The target is a plasmid stabilization protein from Bacteroidota, possibly just one domain of it: MGKKIIWSSNALEQLEDIHFYILFESKSIQVADKVVDKIFDSTEILKSKPEIYKLDPKKDNNDGSFRVYFVYDYMISYRITPENIQILRIRHTSRKPKNF

The starting binder is a 126-residue nanobody: EVQLVESGGGLVQPGGSLRLSCAASGFTFSSYFMSWVRQAPGKGLEWIGRIWFDGDTNYNPSLKSLVTISRDNSKNTLYLQMNSLRAEDTATYYCARFGIPAGGSSTSERSNPLYWGQGTTVTVSS

Predicted structure:
């Protein structure tokens, strides 16, 4: 059995922020839904291949559990634990974060 | 099935106050953060704020002084208190649930990232 995906409160908040940001900018719920669905669905591979993506280069004392990857212009940070994959944060690579 | 039903809208005079309610059913209410959004006639959606299952809130900075979001997990009910209402606050108000529960899987019954209700209309007029 693969590991369970657990979304942190921070990551869920960031994902909703992304959805509303895109909705406001594009005037299209369909565009906003598509982006969020792509980010959400991107985590599925981590259940079976948790080490597929590179180590987070900005994490001090990284024991190999902190990793990052990209979907569109969004960087997804996650952590591998014995039982779970924890989605830690989602940030746009070119926008200044308000909550970070 | 997920249902969100807003109520408490109506006609109110400028400067007045109003409390909106959102009755939730068909899901574990206490596992989700909840949000309020609104849409004025002929305008786009505007995010009002959100409340976590433990009561922590985030607000649209432009509305923060005018609104208060609260929830009662024992009654599966979300609230929006609005004060000092202005004509520009005339809108349909929606409660919304994001499609991912805290600590949960992404796969259950997802058709949209957000569920929202039919809305309740607030009219601020002399």
């Amino acid at each position: 059995m693969g590991k369970k995906i657990i979304w942190s409160s921070n990551a869920l908040e960031q994902l909703e922020d992304i959805h509303f940001y895109i909705l406001f900018e594009s005037k299209s719920i369909q565009v906003a839904d598509k982006v969020v669905d792509k980010i959400f669905d991107s985590t599925e591979i981590l259940k079976s291949k948790p080490e597929i993506y590179k180590l987070d280069p900005k994490k001090d004392n990284n024991d190999g559990s902190f990793r990052v990857y990209f979907v569109y212009d969004y960087m997804i940070s996650y952590r591998i634990t014995p039982e779970n994959i924890q989605i830690l944060r989602i940030r746009h690579t070119s926008r200044k974060p308000k909550n970070f | 099935e997920v249902q969100l039903v807003e109520s408490g809208g109506g006609l109110v005079q400028p400067g007045g106050s109003l409390r909106l309610s959102c009755a939730a059913s068909g899901f574990t209410f206490s596992s989700y953060f909840m949000s309020w959004v609104r849409q004025a006639p002929g305008k786009g959606l505007e995010w009002i704020g959100r409340i976590w299952f433990d009561g922590d809130t985030n607000y649209n900075p432009s509305l923060k002084s005018l609104v208060t979001i609260s929830r009662d997990n024992s009654k599966n009910t979300l609230y929006l208190q609005m004060n000092s209402l202005r004509a520009e606050d005339t809108a349909t108000y929606y409660c919304a649930r994001f499609g991912i529960p805290a600590g949960g899987s992404s796969t259950s019954e997802r058709s949209n990232p957000l569920y929202w209700g039919q809305g309740t209309t607030v009219t601020v007029s002399s």

The site is mostly helical. It mixes acidic target residues (Glu13, Glu16, Asp17, Asp33, Asp37, Asp41) with hydrophobic ones (including Leu12, Phe20, Val36 and Phe40), alongside His19 and a strand bearing Trp7. The nanobody's CDR1 and CDR2 loops face the glutamates, its framework covers the area around Phe20, and CDR3 reaches across to Phe40.

Numbering runs sequentially along each chain and follows no antibody scheme. Every structure and outcome here is a computed prediction, with nothing measured at the bench. Each step mutates the incumbent, the best design so far.

## Step 1: Pro113→Phe

Pro113→Phe, in CDR3, is superior by the score and is kept. Proline rests against target Asp33, Val36 and Asp37. Phenylalanine keeps the last two, reaches Phe40 and makes a backbone hydrogen bond to Asp33. The gain plausibly comes from a larger hydrophobic side chain together with a backbone NH, which proline lacks.

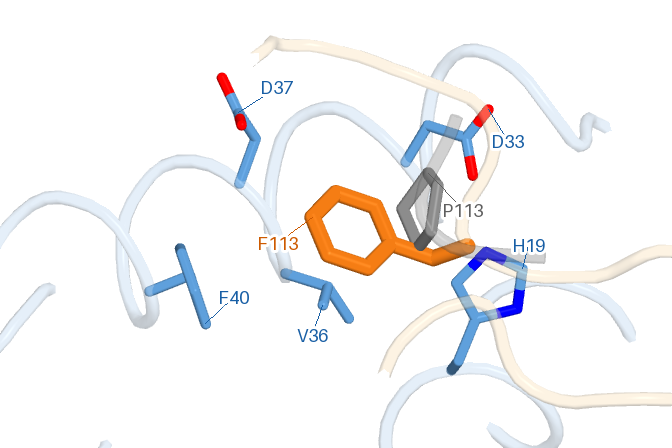
Pro113→Phe near target Asp33, Val36 and Phe40, with the old side chain gray, the new one orange and target residues blue. The close-ups each come from a single predicted structure, whose polar contacts are dashed; the text follows the consensus of the predictions, so the two can differ.

## Step 2: Ser108→Gly, Asn112→Ser, Leu114→His

Together, the CDR3 mutations Ser108→Gly, Asn112→Ser and Leu114→His prove superior, and all three carry forward. Position 108 has no stable contact in either form. Ser112 hydrogen-bonds to target Asp33, which asparagine only grazed. His114 preserves leucine's packing against target His19 and Phe20 while adding hydrogen bonds to Glu16 and His19. Elsewhere, binder Gly103 gains a backbone-to-backbone hydrogen bond with target Trp7. The new bonds may explain the result, but no single mutation can take the credit.

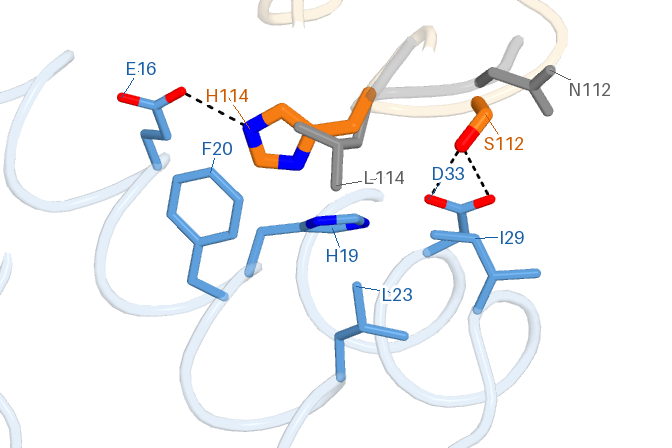
Leu114→His and Asn112→Ser beside target Glu16, His19, Phe20 and Asp33.

## Step 3: His114→Thr

By the score, His114→Thr is far inferior. Threonine merely brushes target His19 and Asp33, giving up both of histidine's hydrogen bonds and its packing. Although polar, it seems too short to reach those partners.

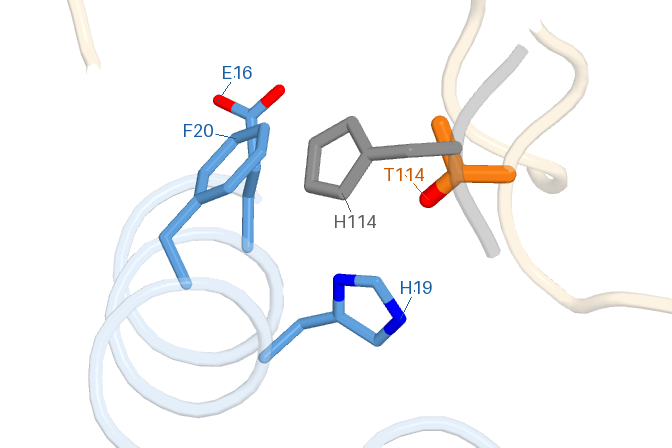
His114→Thr with target Glu16, His19 and Phe20.

## Step 4: Trp52→Lys

Trp52→Lys, in CDR2, gives a superior design that becomes the incumbent. Tryptophan lies against target Ser9 and Glu13 and hydrogen-bonds to the latter. Lysine still lies along Glu13 but forms a salt bridge with it, suggesting that complementary charge suits this acidic patch more than a broad ring does.

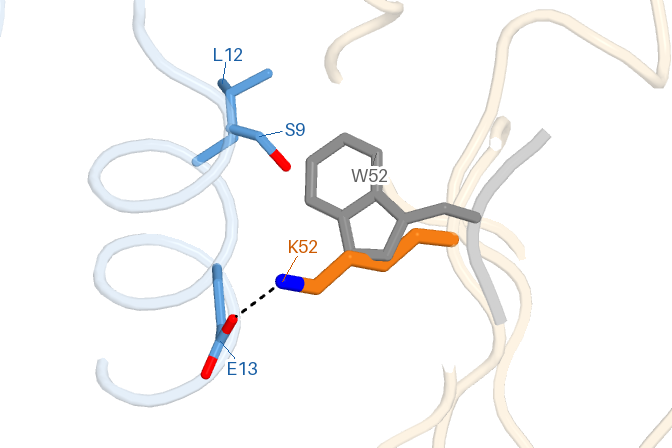
Trp52→Lys with target Ser9, Leu12 and Glu13.

## Step 5: Ser112→Pro

Ser112→Pro is inferior to the incumbent. Serine's hydrogen bond to target Asp33 disappears, as does the backbone bond from neighbouring binder Phe113 to the same residue. Proline has no hydrogen-bond donor, and its ring may also constrain the loop unhelpfully.

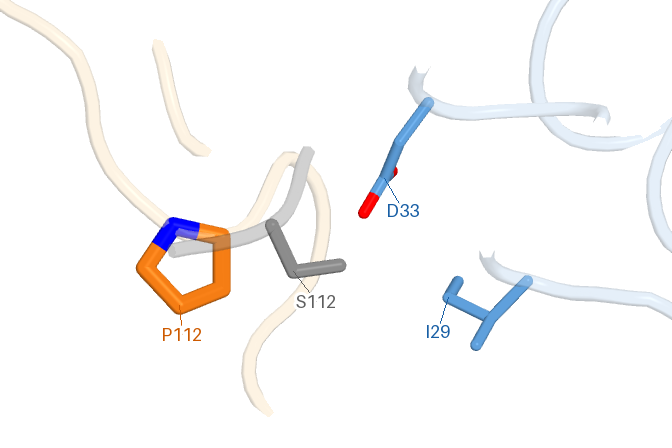
Ser112→Pro near target Ile29 and Asp33.

## Step 6: Ser112→Gly

Ser112→Gly also comes out inferior. Glycine hardly reaches target Asp33, and the same two hydrogen bonds go. Since a flexible residue and a rigid one share this loss, the missing serine hydroxyl is the likelier common cause.

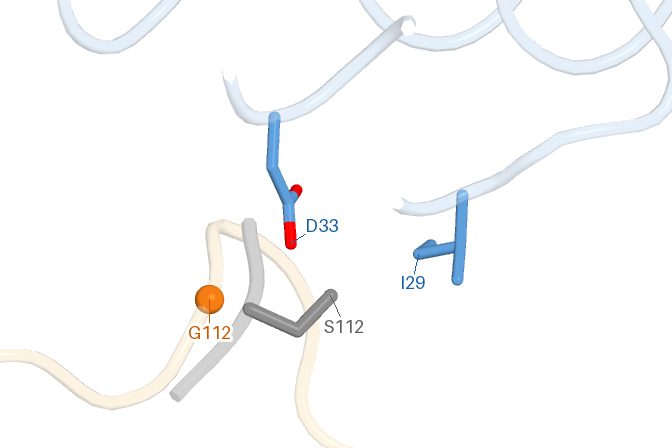
Ser112→Gly near target Ile29 and Asp33.

## Step 7: Phe113→Arg

With Phe113→Arg, the design is inferior by the score. In the incumbent, phenylalanine contacts target His19, Asp33, Val36, Asp37 and Phe40. Arginine forms salt bridges with both aspartates, but packs only against Asp33 and loses the backbone bond. Charge pairing apparently cannot repay the loss of that broad contact.

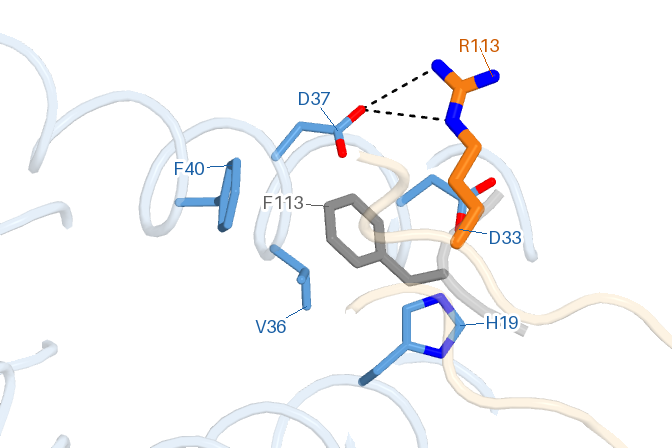
Phe113→Arg among target His19, Asp33, Val36, Asp37 and Phe40.

## Step 8: Phe113→Lys

Phe113→Lys is inferior by a wide margin. Lysine retains only the packing against target Asp33, without arginine's salt bridges. Binder Ser112 switches its hydrogen bond to target Asp37, and binder Gly103 loses its bond to Trp7. Having so little to replace the ring's contacts may explain the larger drop.

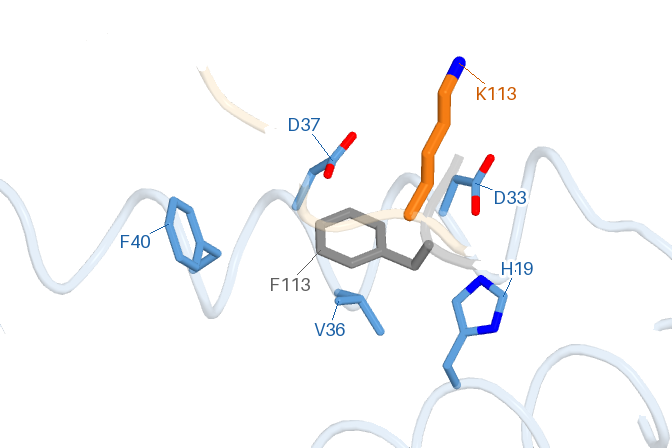
Phe113→Lys among target His19, Asp33, Val36, Asp37 and Phe40.

## Step 9: Gly104→Leu

The CDR3 mutation Gly104→Leu is far inferior. Glycine skims target Trp7, Leu12 and Phe40, and leucine makes no firmer contact. Binder Ser105 gains a hydrogen bond to target Lys47, but binder Gly103 loses its bond to Trp7 and binder Phe113 leaves Phe40. Glycine's small size or backbone freedom probably lets the loop settle against the strand.

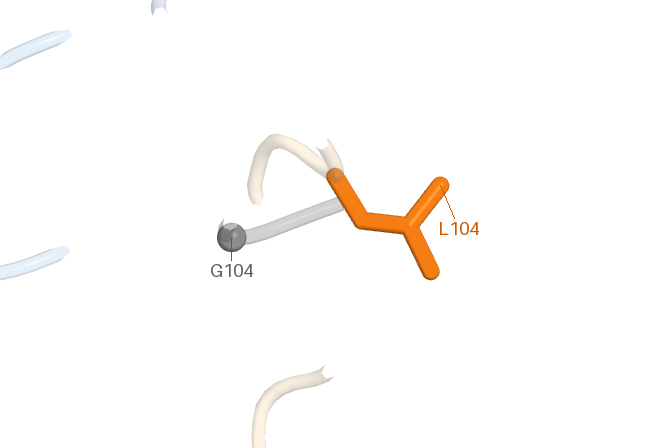
Gly104→Leu, with the old binder overlaid on the new pose and no target residue close enough to draw.

## Step 10: Ser35→Trp

Ser35→Trp, in CDR1, leaves the design markedly inferior by the score. Like serine, tryptophan hydrogen-bonds to target Glu16 and touches Phe20. However, the pose shifts, and framework residues Val37 and Leu45 lose contact with target Phe20 and Phe24, respectively. There appears to be too little room for so large a ring.

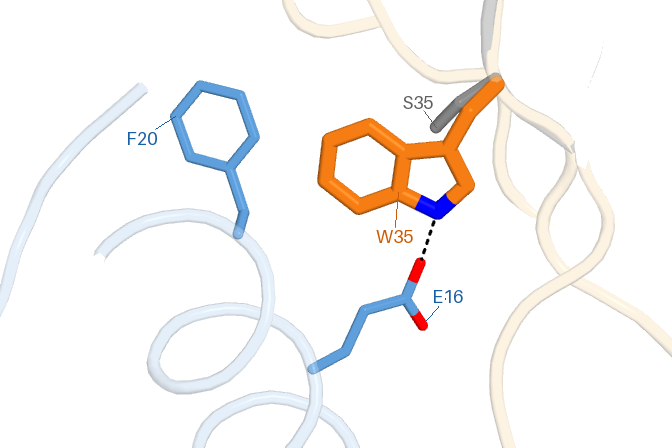
Ser35→Trp by target Glu16 and Phe20, with the old binder overlaid on the new pose.

## Step 11: Phe33→Leu

Phe33→Leu, in the binder's CDR1, is inferior. Both side chains sit against target Leu12, Glu13 and Glu16, so the contacts do not explain the difference.

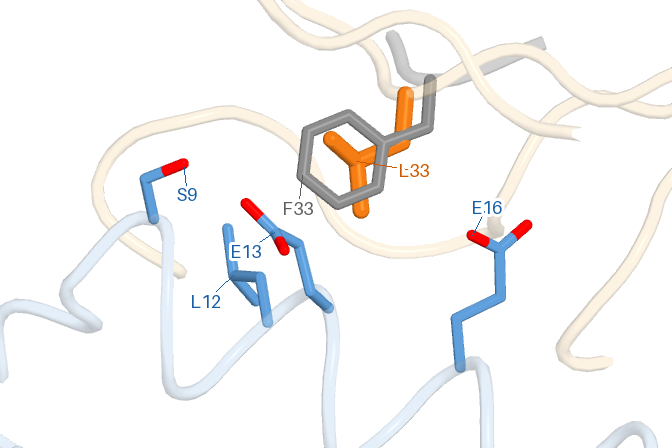
Phe33→Leu with target Ser9, Leu12, Glu13 and Glu16.

## Step 12: Phe33→Ser

Phe33→Ser is greatly inferior to the incumbent. Serine loses target Leu12 and Glu13 and scarcely meets Glu16. The order of phenylalanine, then leucine, then serine suggests that this position rewards a broad nonpolar surface laid over the helix.

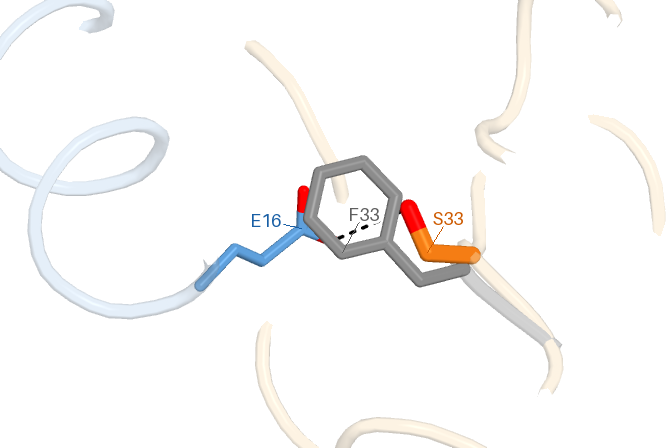
Phe33→Ser by target Glu16, with the old binder overlaid on the new pose.

## Step 13: His114→Phe

His114→Phe turns out far inferior by the score. Phenylalanine keeps the packing against target Glu16, His19 and Phe20 but cannot make histidine's hydrogen bonds, and binder Gly103 loses its bond to Trp7. Read alongside threonine, this implies that the position needs both reach and hydrogen bonding.

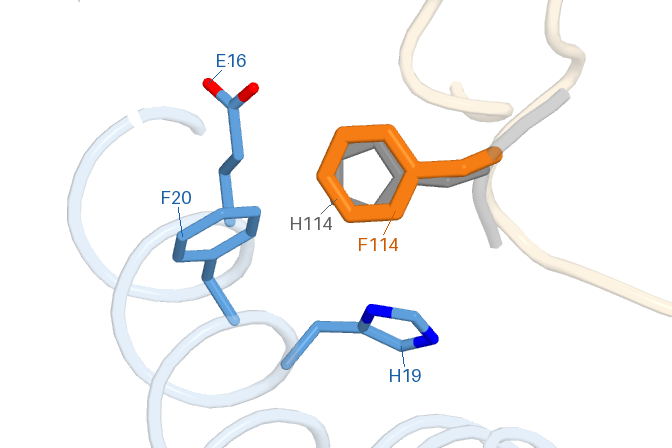
His114→Phe with target Glu16, His19 and Phe20.

## Step 14: Phe53→Asp

Phe53→Asp, in CDR2, is superior and joins the incumbent. Phenylalanine only grazes target Ser9 and Leu12, and aspartate has no lasting contact. The benefit may therefore be indirect: binder Lys52 gains a hydrogen bond to target Ser9, and binder Arg50 settles against target Glu13.

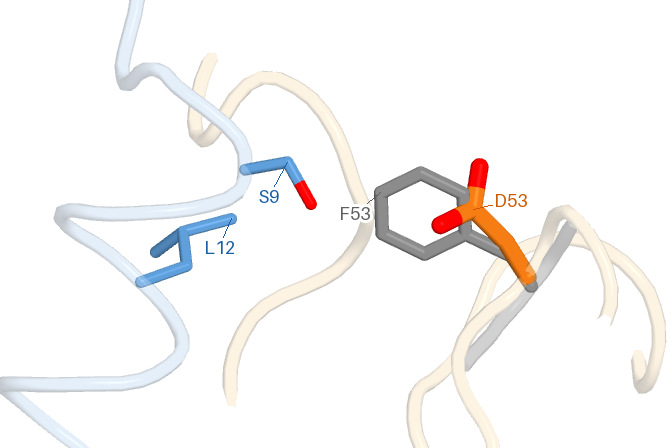
Phe53→Asp near target Ser9 and Leu12.

## Step 15: Ile100→Val, Gly104→Met, Phe113→Tyr

Combining Ile100→Val, Gly104→Met and Phe113→Tyr in CDR3 gives a far inferior design. Valine keeps isoleucine's contacts with target Leu12 and Phe40, while methionine just brushes Ile5 and Ile6. Tyrosine gains a hydrogen bond to target Asp37 but loses Phe40 and the backbone bond to Asp33. Binder Gly103 and Ser112 also lose their hydrogen bonds. The lost strand contact recalls Gly104→Leu, though the three effects cannot be separated.

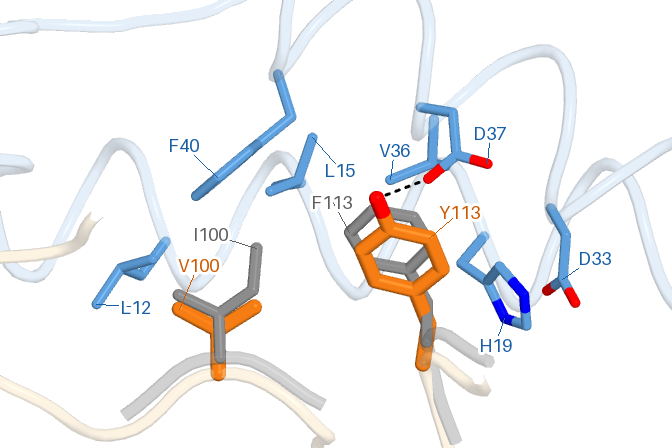
Phe113→Tyr and Ile100→Val near target Leu12, Asp33, Asp37 and Phe40.

## Step 16: Ser111→Pro

By the score, Ser111→Pro is inferior. This CDR3 serine makes only glancing contact with target Asp33, and proline makes no steady contact. Yet binder Ser112 loses its hydrogen bond to Asp33, perhaps because proline restricts the backbone that positions it.

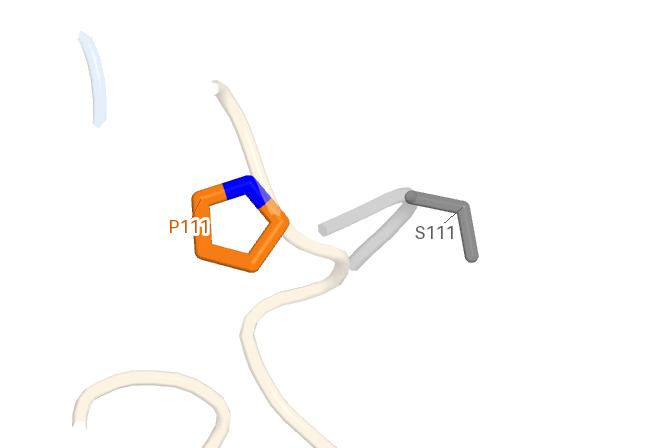
Ser111→Pro, with the old binder overlaid on the new pose and no target residue close enough to draw.

## Step 17: Arg110→Lys

Arg110→Lys, in CDR3, is inferior as well. Arginine forms a salt bridge with target Asp37 and leans on Phe40. Lysine pairs with both Asp37 and Asp41 but leaves the ring. Arginine's packing seems to be worth more here than the added charge pair.

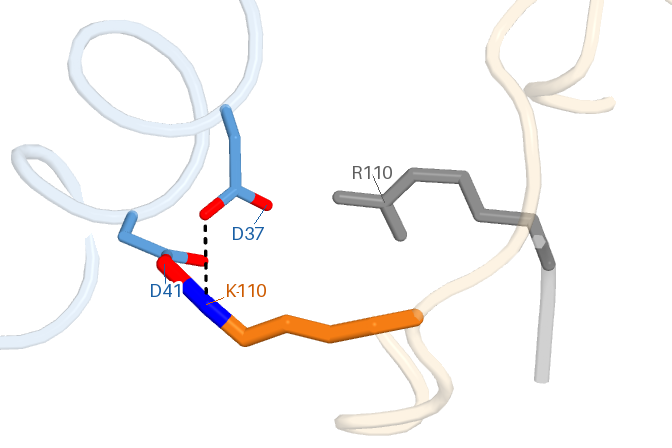
Arg110→Lys by target Asp37 and Asp41, with the old binder overlaid on the new pose.

## Step 18: Ser35→Lys, Asn58→His, Arg110→Leu

Ser35→Lys, Asn58→His and Arg110→Leu, one in each CDR, are together far inferior. In the incumbent, Ser35 meets target Glu16 and Phe20, Asn58 grazes Glu13, and Arg110 holds Asp37 and Phe40. The mutant cannot be placed reliably on the target, so its contacts are unknown. Crowding at 35 and the loss of charge at 110 are possible causes, but neither is isolated.

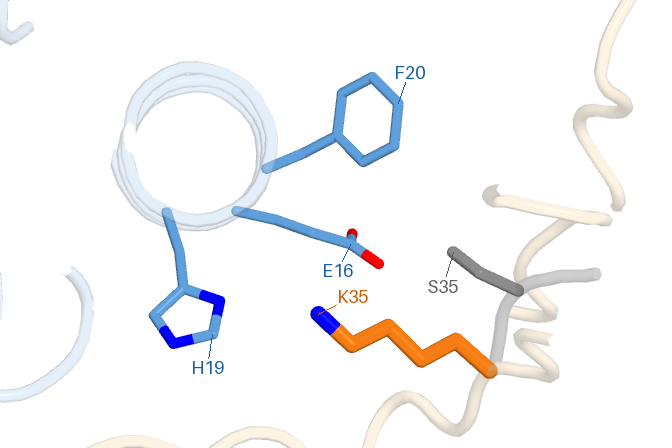
Ser35→Lys with target Glu16, His19 and Phe20.

## Step 19: Phe113→Met

Phe113→Met is about level by the score, so phenylalanine stays. Methionine loses target Phe40 but retains His19, Asp33, Val36 and Asp37, along with the backbone hydrogen bond. This suggests that a large hydrophobic side chain suffices, even without an aromatic ring.

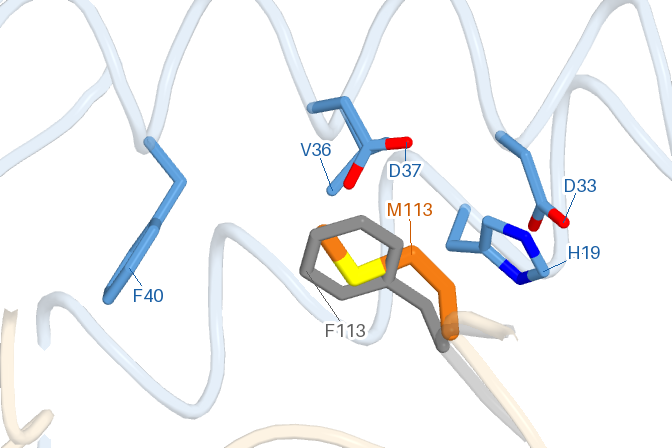
Phe113→Met among target His19, Asp33, Val36, Asp37 and Phe40.

## The final design

The best design overall is the incumbent from step 14: EVQLVESGGGLVQPGGSLRLSCAASGFTFSSYFMSWVRQAPGKGLEWIGRIKDDGDTNYNPSLKSLVTISRDNSKNTLYLQMNSLRAEDTATYYCARFGIPAGGSSTGERSSFHYWGQGTTVTVSS

It carries Trp52→Lys, Phe53→Asp, Ser108→Gly, Asn112→Ser, Pro113→Phe and Leu114→His. It is far superior to the start by the score, and its interface is predicted with confidence.

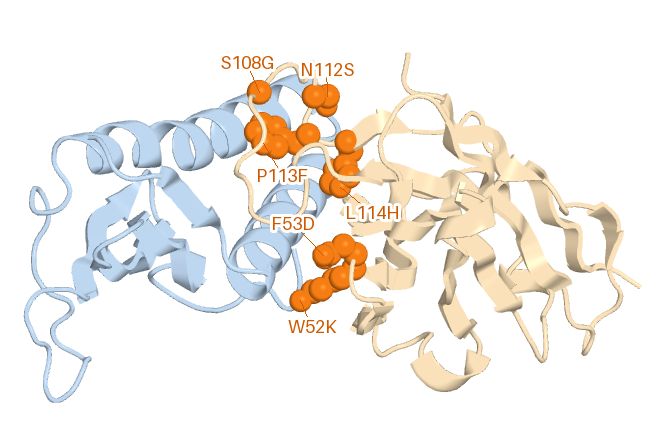
The final complex, with the target pale blue, the binder pale orange and side chains that differ from the start as orange spheres.

Around the target's Glu13, Glu16 and Asp17, the predictions favor positive charge, supplied by binder Arg50 and Lys52. Nearby, they favor a broad hydrophobic residue at binder position 33, a small hydrogen-bonding one at 35, and aspartate over phenylalanine at 53. Binder Phe98 and Ile100 cover target Leu12, while framework Val37, Leu45, Trp47 and Trp116 cover the patch of Phe20, Leu23 and Phe24, although none of these binder residues is tested alone.

In CDR3, the predictions favor arginine at 110 for target Asp37 and Phe40, and serine at 112 to hydrogen-bond with Asp33. They prefer phenylalanine or methionine at 113, over target Val36, and histidine at 114, where one ring can both pack and hydrogen-bond with Glu16 and His19.

The changes they disfavor are bulk at binder positions 35 and 104, smaller residues at 33, proline at 111 or 112, and positive charge at 113 despite the nearby aspartates. Above all, they favor a CDR3 that keeps its hydrophobic packing together with its hydrogen bonds to target Trp7, Glu16, His19 and Asp33.